# A minibinder for a Brachyspira PTS IIabc component

The target was the IIabc component of a PTS system from Brachyspira, possibly just one domain of it.

Target sequence: MELNYKKIAEDILSKVGKDNIESLSFCATRLRFIVKNREQIKDAEVEKIEGVTGVFYNSGQYQVVLGKNVKDVYDEIAKLGVTTL

Starting binder: SNLEGMSIEEQIKVLFTAAKKDPENMHDRIIEIFFAVVEKGGDEDVIIFYRLFEEYFTKKERKENAFDIIVVLKQYDNVSDETKALIIKKLKQQ

In silico complex, binder last:
């Protein structure tokens, strides 16, 4: 079944907070958000999003694990006006 | 750039050596190597990857990558369920 990357991207931005994001990057499996207020984000709500298999807060980054889907979701988030690195 | 003609084992050794020399990106490099292995290979290649992963990296370093390796492994069908179960078991025993 093919994932709806646009919906996943929108859901992630909703739970992380579009105005809470200073920048976004990604690695092979994870989105990496620099956020203004980590405490605002409810991890359980992010983890419920289709395609998200886990979340971590490491190295000053809020990380969302998407596995092989990461690039496709990253591209959709970038289209929504998030500053990317 | 001149990995051409090398066995998968030799290629992984070169790439793991480079990853150890780049600690800021080591986690990212390891998982990228795994993507390449699982995307292009099968059971034998994943087993070779795990053996070298265990050889080249400490328990602490391997724990950092374990979650992502399991995620990727479950997303590909070219590795048998038996091999997946074996590798996942080994990763969880760290």
């Amino acid at each position: 079944m093919e994932l709806n990357y646009k919906k996943i991207a929108e859901d992630i931005l909703s739970k992380v907070g579009k105005d809470n994001i200073e920048s976004l990057s990604f690695c092979a499996t994870r989105l990496r958000f620099i956020v203004k207020n980590r405490e605002q984000i409810k991890d359980a709500e992010v983890e419920k999003i289709e395609g998200v298999t886990g979340v971590f807060y490491n190295s000053g980054q809020y990380q969302v694990v998407l596995g092989k889907n990461v690039k496709d979701v990253y591209d959709e988030i970038a289209k929504l006006g998030v500053t990317t690195l | 750039s001149n990995l051409e003609g090398m066995s998968i084992e030799e290629q992984i050794k070169v790439l793991f050596t480079a990853a150890k020399k780049d600690p800021e990106n080591m986690h990212d490099r390891i998982i990228e190597i795994f993507f390449a292995v699982v995307e292009k290979g099968g059971d034998e290649d994943v087993i070779i990857f795990y053996r070298l992963f265990e050889e080249y990296f400490t328990k602490k370093e391997r724990k950092e990558n374990a979650f992502d390796i399991i995620v990727v492994l479950k997303q590909y069908d070219n590795v048998s369920d038996e091999t997946k179960a074996l590798i996942i078991k080994k990763l969880k025993q760290q």

All structures and outcomes here came from computer prediction rather than measurement, and real binding may differ.

## Binder helices 1, 2 and 4

We began with V71I and Q75L in the binder's helix 4. The starting design, our template, had no reliable placement on the target, so the old residues had no known partners. This mutant was predicted to bind worse. It did not settle into a position either, leaving no contacts to explain the drop.

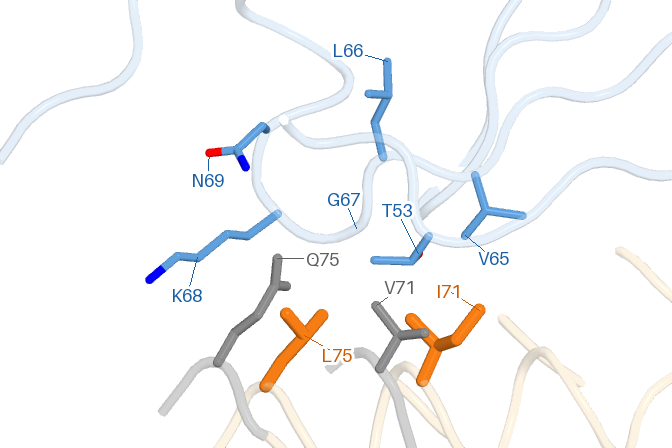
Binder swaps Q75L and V71I near target T53, V65, L66, G67, K68 and N69, with old side chains in gray, new ones in orange and target residues in blue. Each close-up shows one of several predicted models, with close polar atoms joined by dashes; the text goes by what most predictions agree on, which may be fewer bonds.

Next came K21N in helix 1 and N65V in helix 4, again with no old contacts to go on. Predicted binding stayed about the same. The placement remained uncertain, and we kept the template.

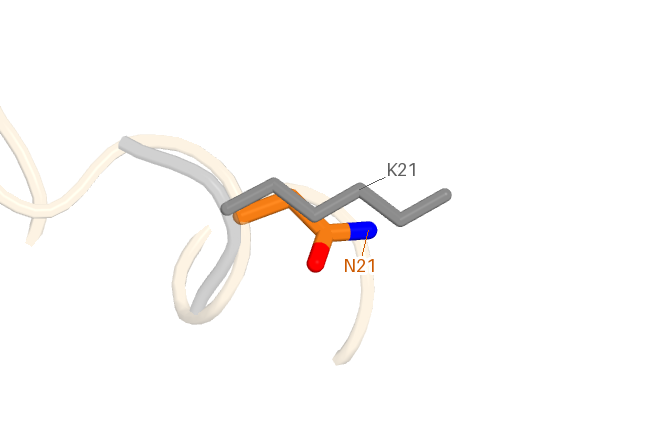
Binder swap K21N, with no target residue close enough to draw.

The following mutant combined D28N in helix 2, V72A in helix 4 and Y76I in the loop beyond, all with unknown partners. The prediction was for worse binding. It removed a charge and shrank two side chains, but without a dependable pose we could not say which mattered.

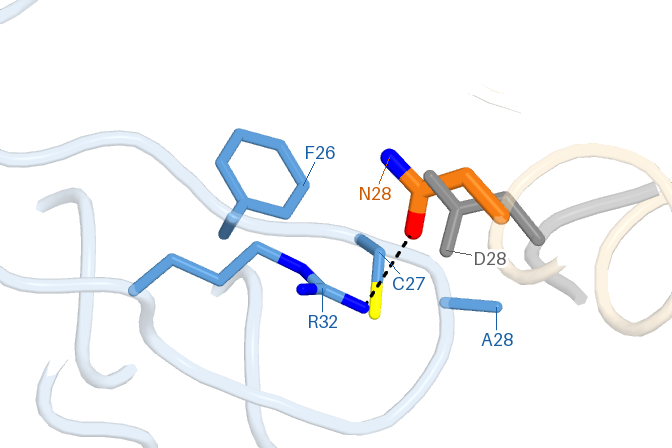
Binder swap D28N beside target F26, C27, A28 and R32.

Then came F35L in helix 2 and T58S in a loop, still on the unplaced template. This pair was predicted to bind better, and became the template. A defined interface appeared, with binder L35 resting against target A28 and S58 making no lasting contact. Perhaps leucine fitted where a rigid ring had crowded the target's loop, though neither swap was tested alone.

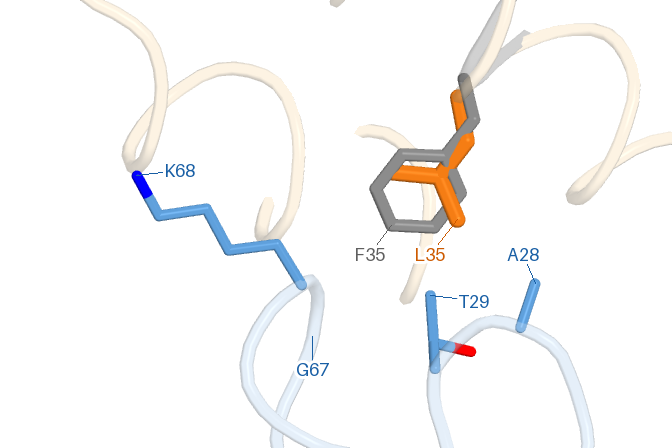
Binder swap F35L with target A28, T29, G67 and K68.

## The face toward target T29, R30 and R32

In helix 4, we tried D68E, V72M and Q75W. Binder D68 had a hydrogen bond and close packing with target T29, plus a salt bridge to R30, while binder V72 just grazed T29. Binder Q75 lay against target G67 and K68 and hydrogen-bonded to the backbone of L66 and K68.

The mutant was predicted to bind far worse, and its pose became unreliable. All three side chains had grown, so crowding was plausible. Tryptophan also lacks glutamine's amide, which suits an exposed backbone because it can both donate and accept hydrogen bonds.

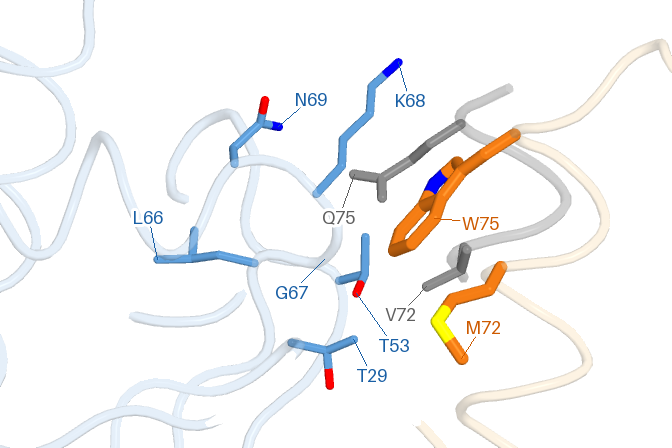
Binder swaps Q75W and V72M with target T29, T53, L66, G67, K68 and N69.

Over in helix 2, the swaps were I31E, E32L and L35R. Binder I31 had leaned on target T29 and L35 on A28, which E32 only brushed. Predicted binding was much worse, with no trustworthy placement. Two greasy contact residues had become charged, and burying a charge against such small side chains would probably be costly.

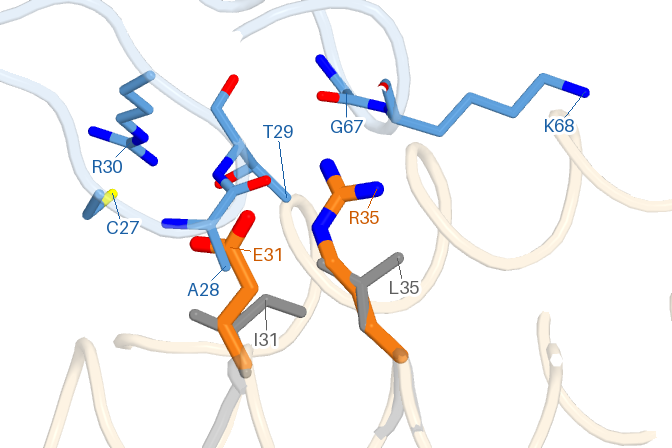
Binder swaps L35R and I31E, overlaid on the template's pose, with target C27, A28, T29, R30, G67 and K68.

D28N, L35Y and F67L spanned both helices. Binder D28 had formed a salt bridge with target R32, L35 had met A28, and F67 had covered the target's strand residues T53, G54, F56 and V65. Here the model expected far worse binding and could not place the binder with confidence.

Each swap offered a possible cause. Asparagine had no charge for the salt bridge, and tyrosine returned a ring to position 35. Leucine would likely cover less of the patch around target G54, where the absent side chain leaves room for something broad and flat.

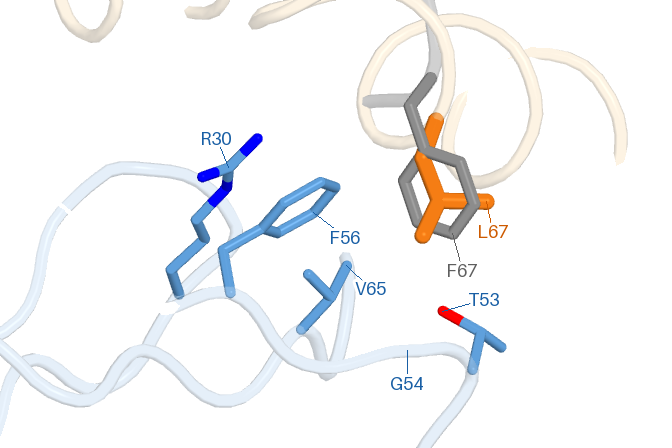
Binder swap F67L with target R30, T53, G54, F56 and V65.

Another mutant paired D28G with E32Q, replacing the binder's partner for target R32 and a residue that lightly touched target A28. It was predicted to bind much worse, and no clear pose survived. Losing the salt bridge seemed the likeliest reason, although glycine may also have loosened the helix.

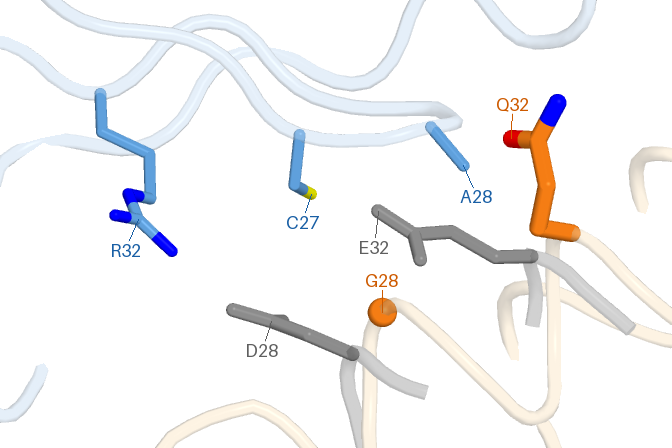
Binder swaps D28G and E32Q with target C27, A28 and R32.

## Around the target's A28 and K68 loops

We then tried E32A along with L86E in helix 5. Binder E32 had only skimmed target A28, and L86 had no regular partner on the target. Better binding was predicted, so both swaps entered the template. Binder A32 still skimmed A28 and E86 stayed clear, so the contacts did not explain the gain. Alanine's liking for helices may have helped, but that was a guess.

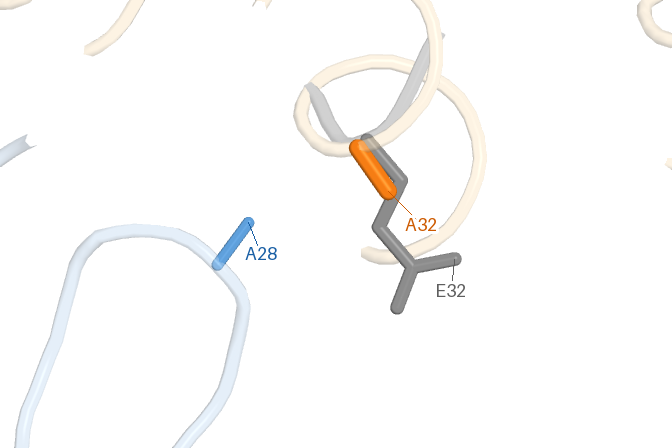
Binder swap E32A next to target A28.

I31T came with K92R in helix 5. Binder I31 had sat against target T29, while K92 had no persistent contact. The prediction was for worse binding, and the template stood. Binder T31 still met T29, and R92 gained no partner. Threonine, smaller and more polar than isoleucine, may have made that same contact less rewarding.

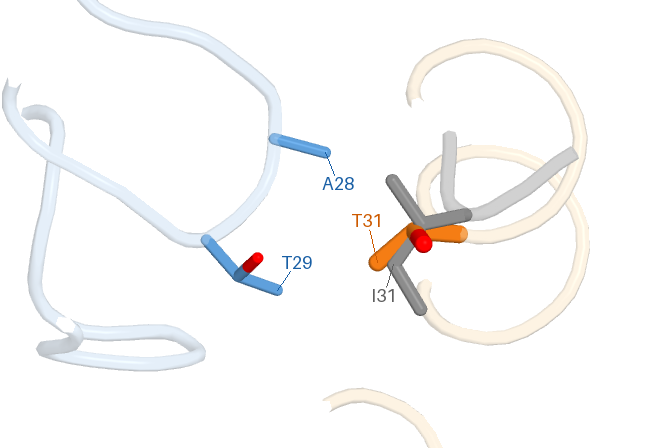
Binder swap I31T with target A28 and T29.

A32G, L35K and V72R replaced three light contacts: binder A32 with target A28, L35 with A28 and K68, and V72 with T29. This mutant was expected to bind far worse, and it had no dependable pose. Two new positive charges on a face meeting target R30 and K68 could have been repelled, and glycine could have weakened helix 2.

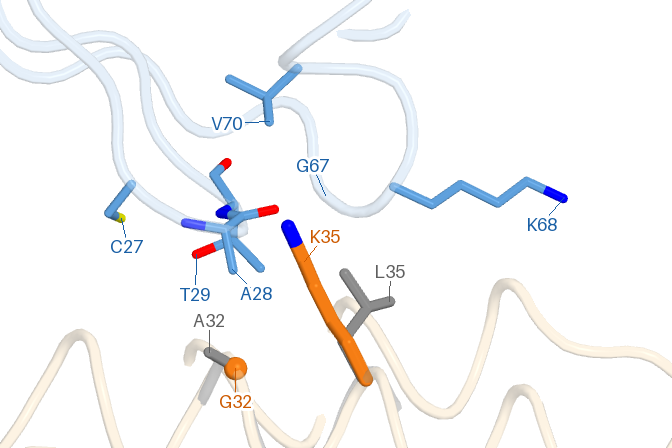
Binder swaps L35K and A32G, overlaid on the template's pose, with target C27, A28, T29, G67, K68 and V70.

D68E returned, now with V72A and Y76H. Binder D68 had nestled against target T29 and R30, holding them by a hydrogen bond and a salt bridge. Binder V72 had grazed T29, and Y76 had lain against target K68. Predicted binding fell sharply, and the placement became uncertain. Both mutants carrying D68E had now lost the pose, hinting that aspartate's short reach mattered as well as its charge, though both had other swaps too.

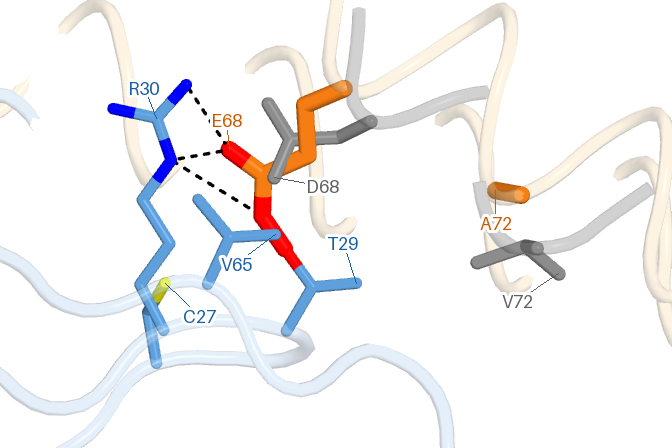
Binder swaps D68E and V72A with target C27, T29, R30 and V65.

Next were D28Y and Y76I. Binder D28 had touched target C27 while pairing with R32, and Y76 had rested on target K68. Far worse binding was predicted, with no settled pose. Tyrosine could not supply the salt bridge, and isoleucine offered no flat ring for the lysine's long side chain to lie along. Either loss could have contributed.

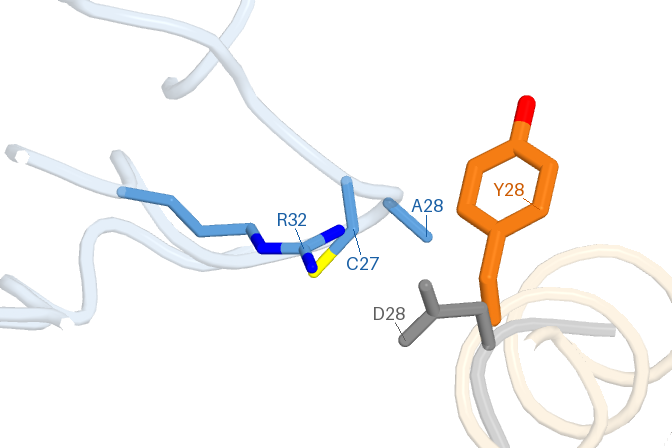
Binder swap D28Y with target C27, A28 and R32.

## The rim and beyond

E55Q in helix 3 joined K60S and E64Q in helix 4, all at binder positions without lasting target contacts. The mutant was predicted to bind better and took over as the template. The new residues found no steady partners either. Removing three charges might have altered the binder's own fold or electrostatics, but the contacts gave no explanation.

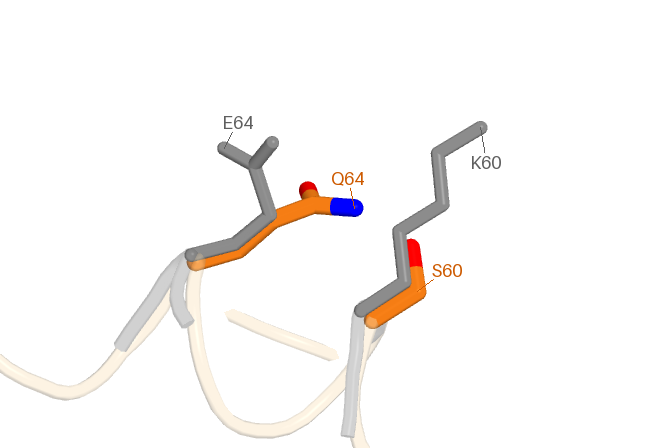
Binder swaps E64Q and K60S, with no target residue close enough to draw.

K13R in helix 1 and K63R in helix 4 replaced two binder lysines that did not engage the target. Predicted binding hardly moved, and we kept the template. The arginines carried the same charge and likewise found no partners, which fitted that result.

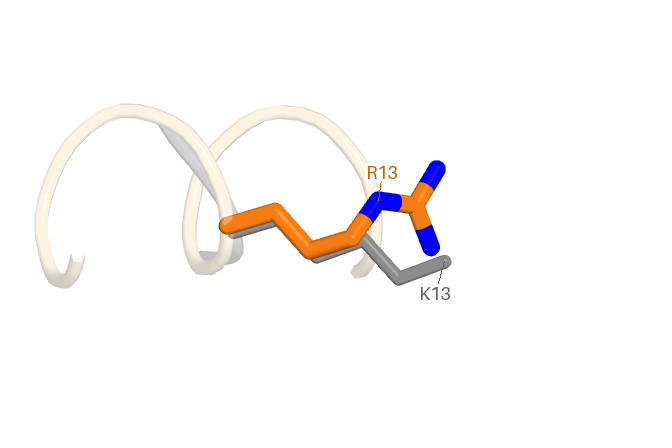
Binder swap K13R, with no target residue close enough to draw.

I8V in helix 1, H27A in helix 2 and K92R in helix 5 also replaced residues with no steady hold on the target. Together they were predicted to bind better, and all were carried forward. None made a new contact, so the cause remained unclear. K92R had now appeared in both a gain and a loss, which pointed toward I31T as the source of that earlier loss.

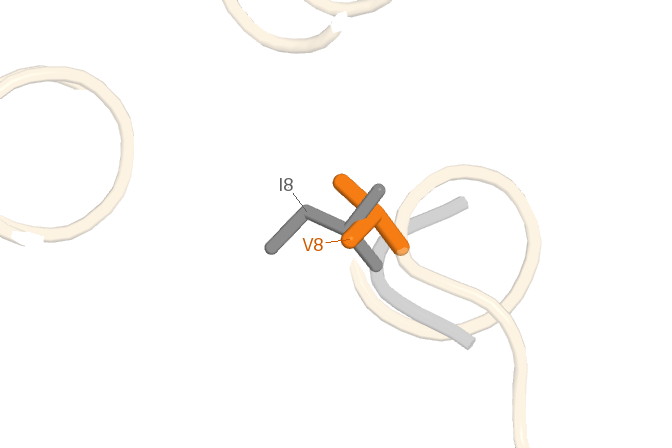
Binder swap I8V, with no target residue close enough to draw.

## What this target wants

That mutant was the best overall, with a confidently modelled interface and far better predicted binding than the start. It carried I8V, H27A, E32A, F35L, E55Q, T58S, K60S, E64Q, L86E and K92R.

Final binder: SNLEGMSVEEQIKVLFTAAKKDPENMADRIIAIFLAVVEKGGDEDVIIFYRLFEQYFSKSERKQNAFDIIVVLKQYDNVSDETKAEIIKKLRQQ

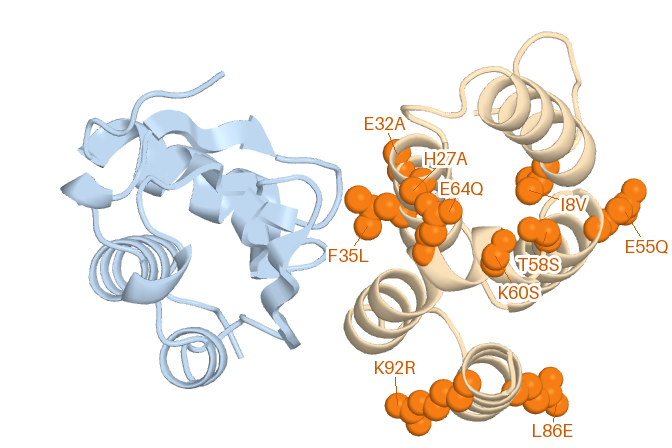
The final complex, with the target in pale blue, the binder in pale orange and side chains that differ from the start as orange spheres.

The predictions favored two aspartates facing the target's arginines: binder D28 for target R32, and binder D68 for target R30 and T29. They also favored nonpolar cover, with binder F67 over target T53, G54, F56 and V65, binder V71 on T53 and V65, and binder I31 on T29. Around target K68, they favored a leucine at binder position 35, an aromatic ring at 76, and a glutamine at 75 to bond with the backbone of that loop.

Mutants were predicted to fare worse when they removed the acid at binder position 28, lengthened it at 68, made 31 polar, or put charges or a ring at 35. The same went for those replacing F67, V72, Q75 or Y76. Since swaps always came in groups, these preferences are inferences. Overall, the predictions favored preserving this contact face, while gains came largely from swaps at its edge or away from it.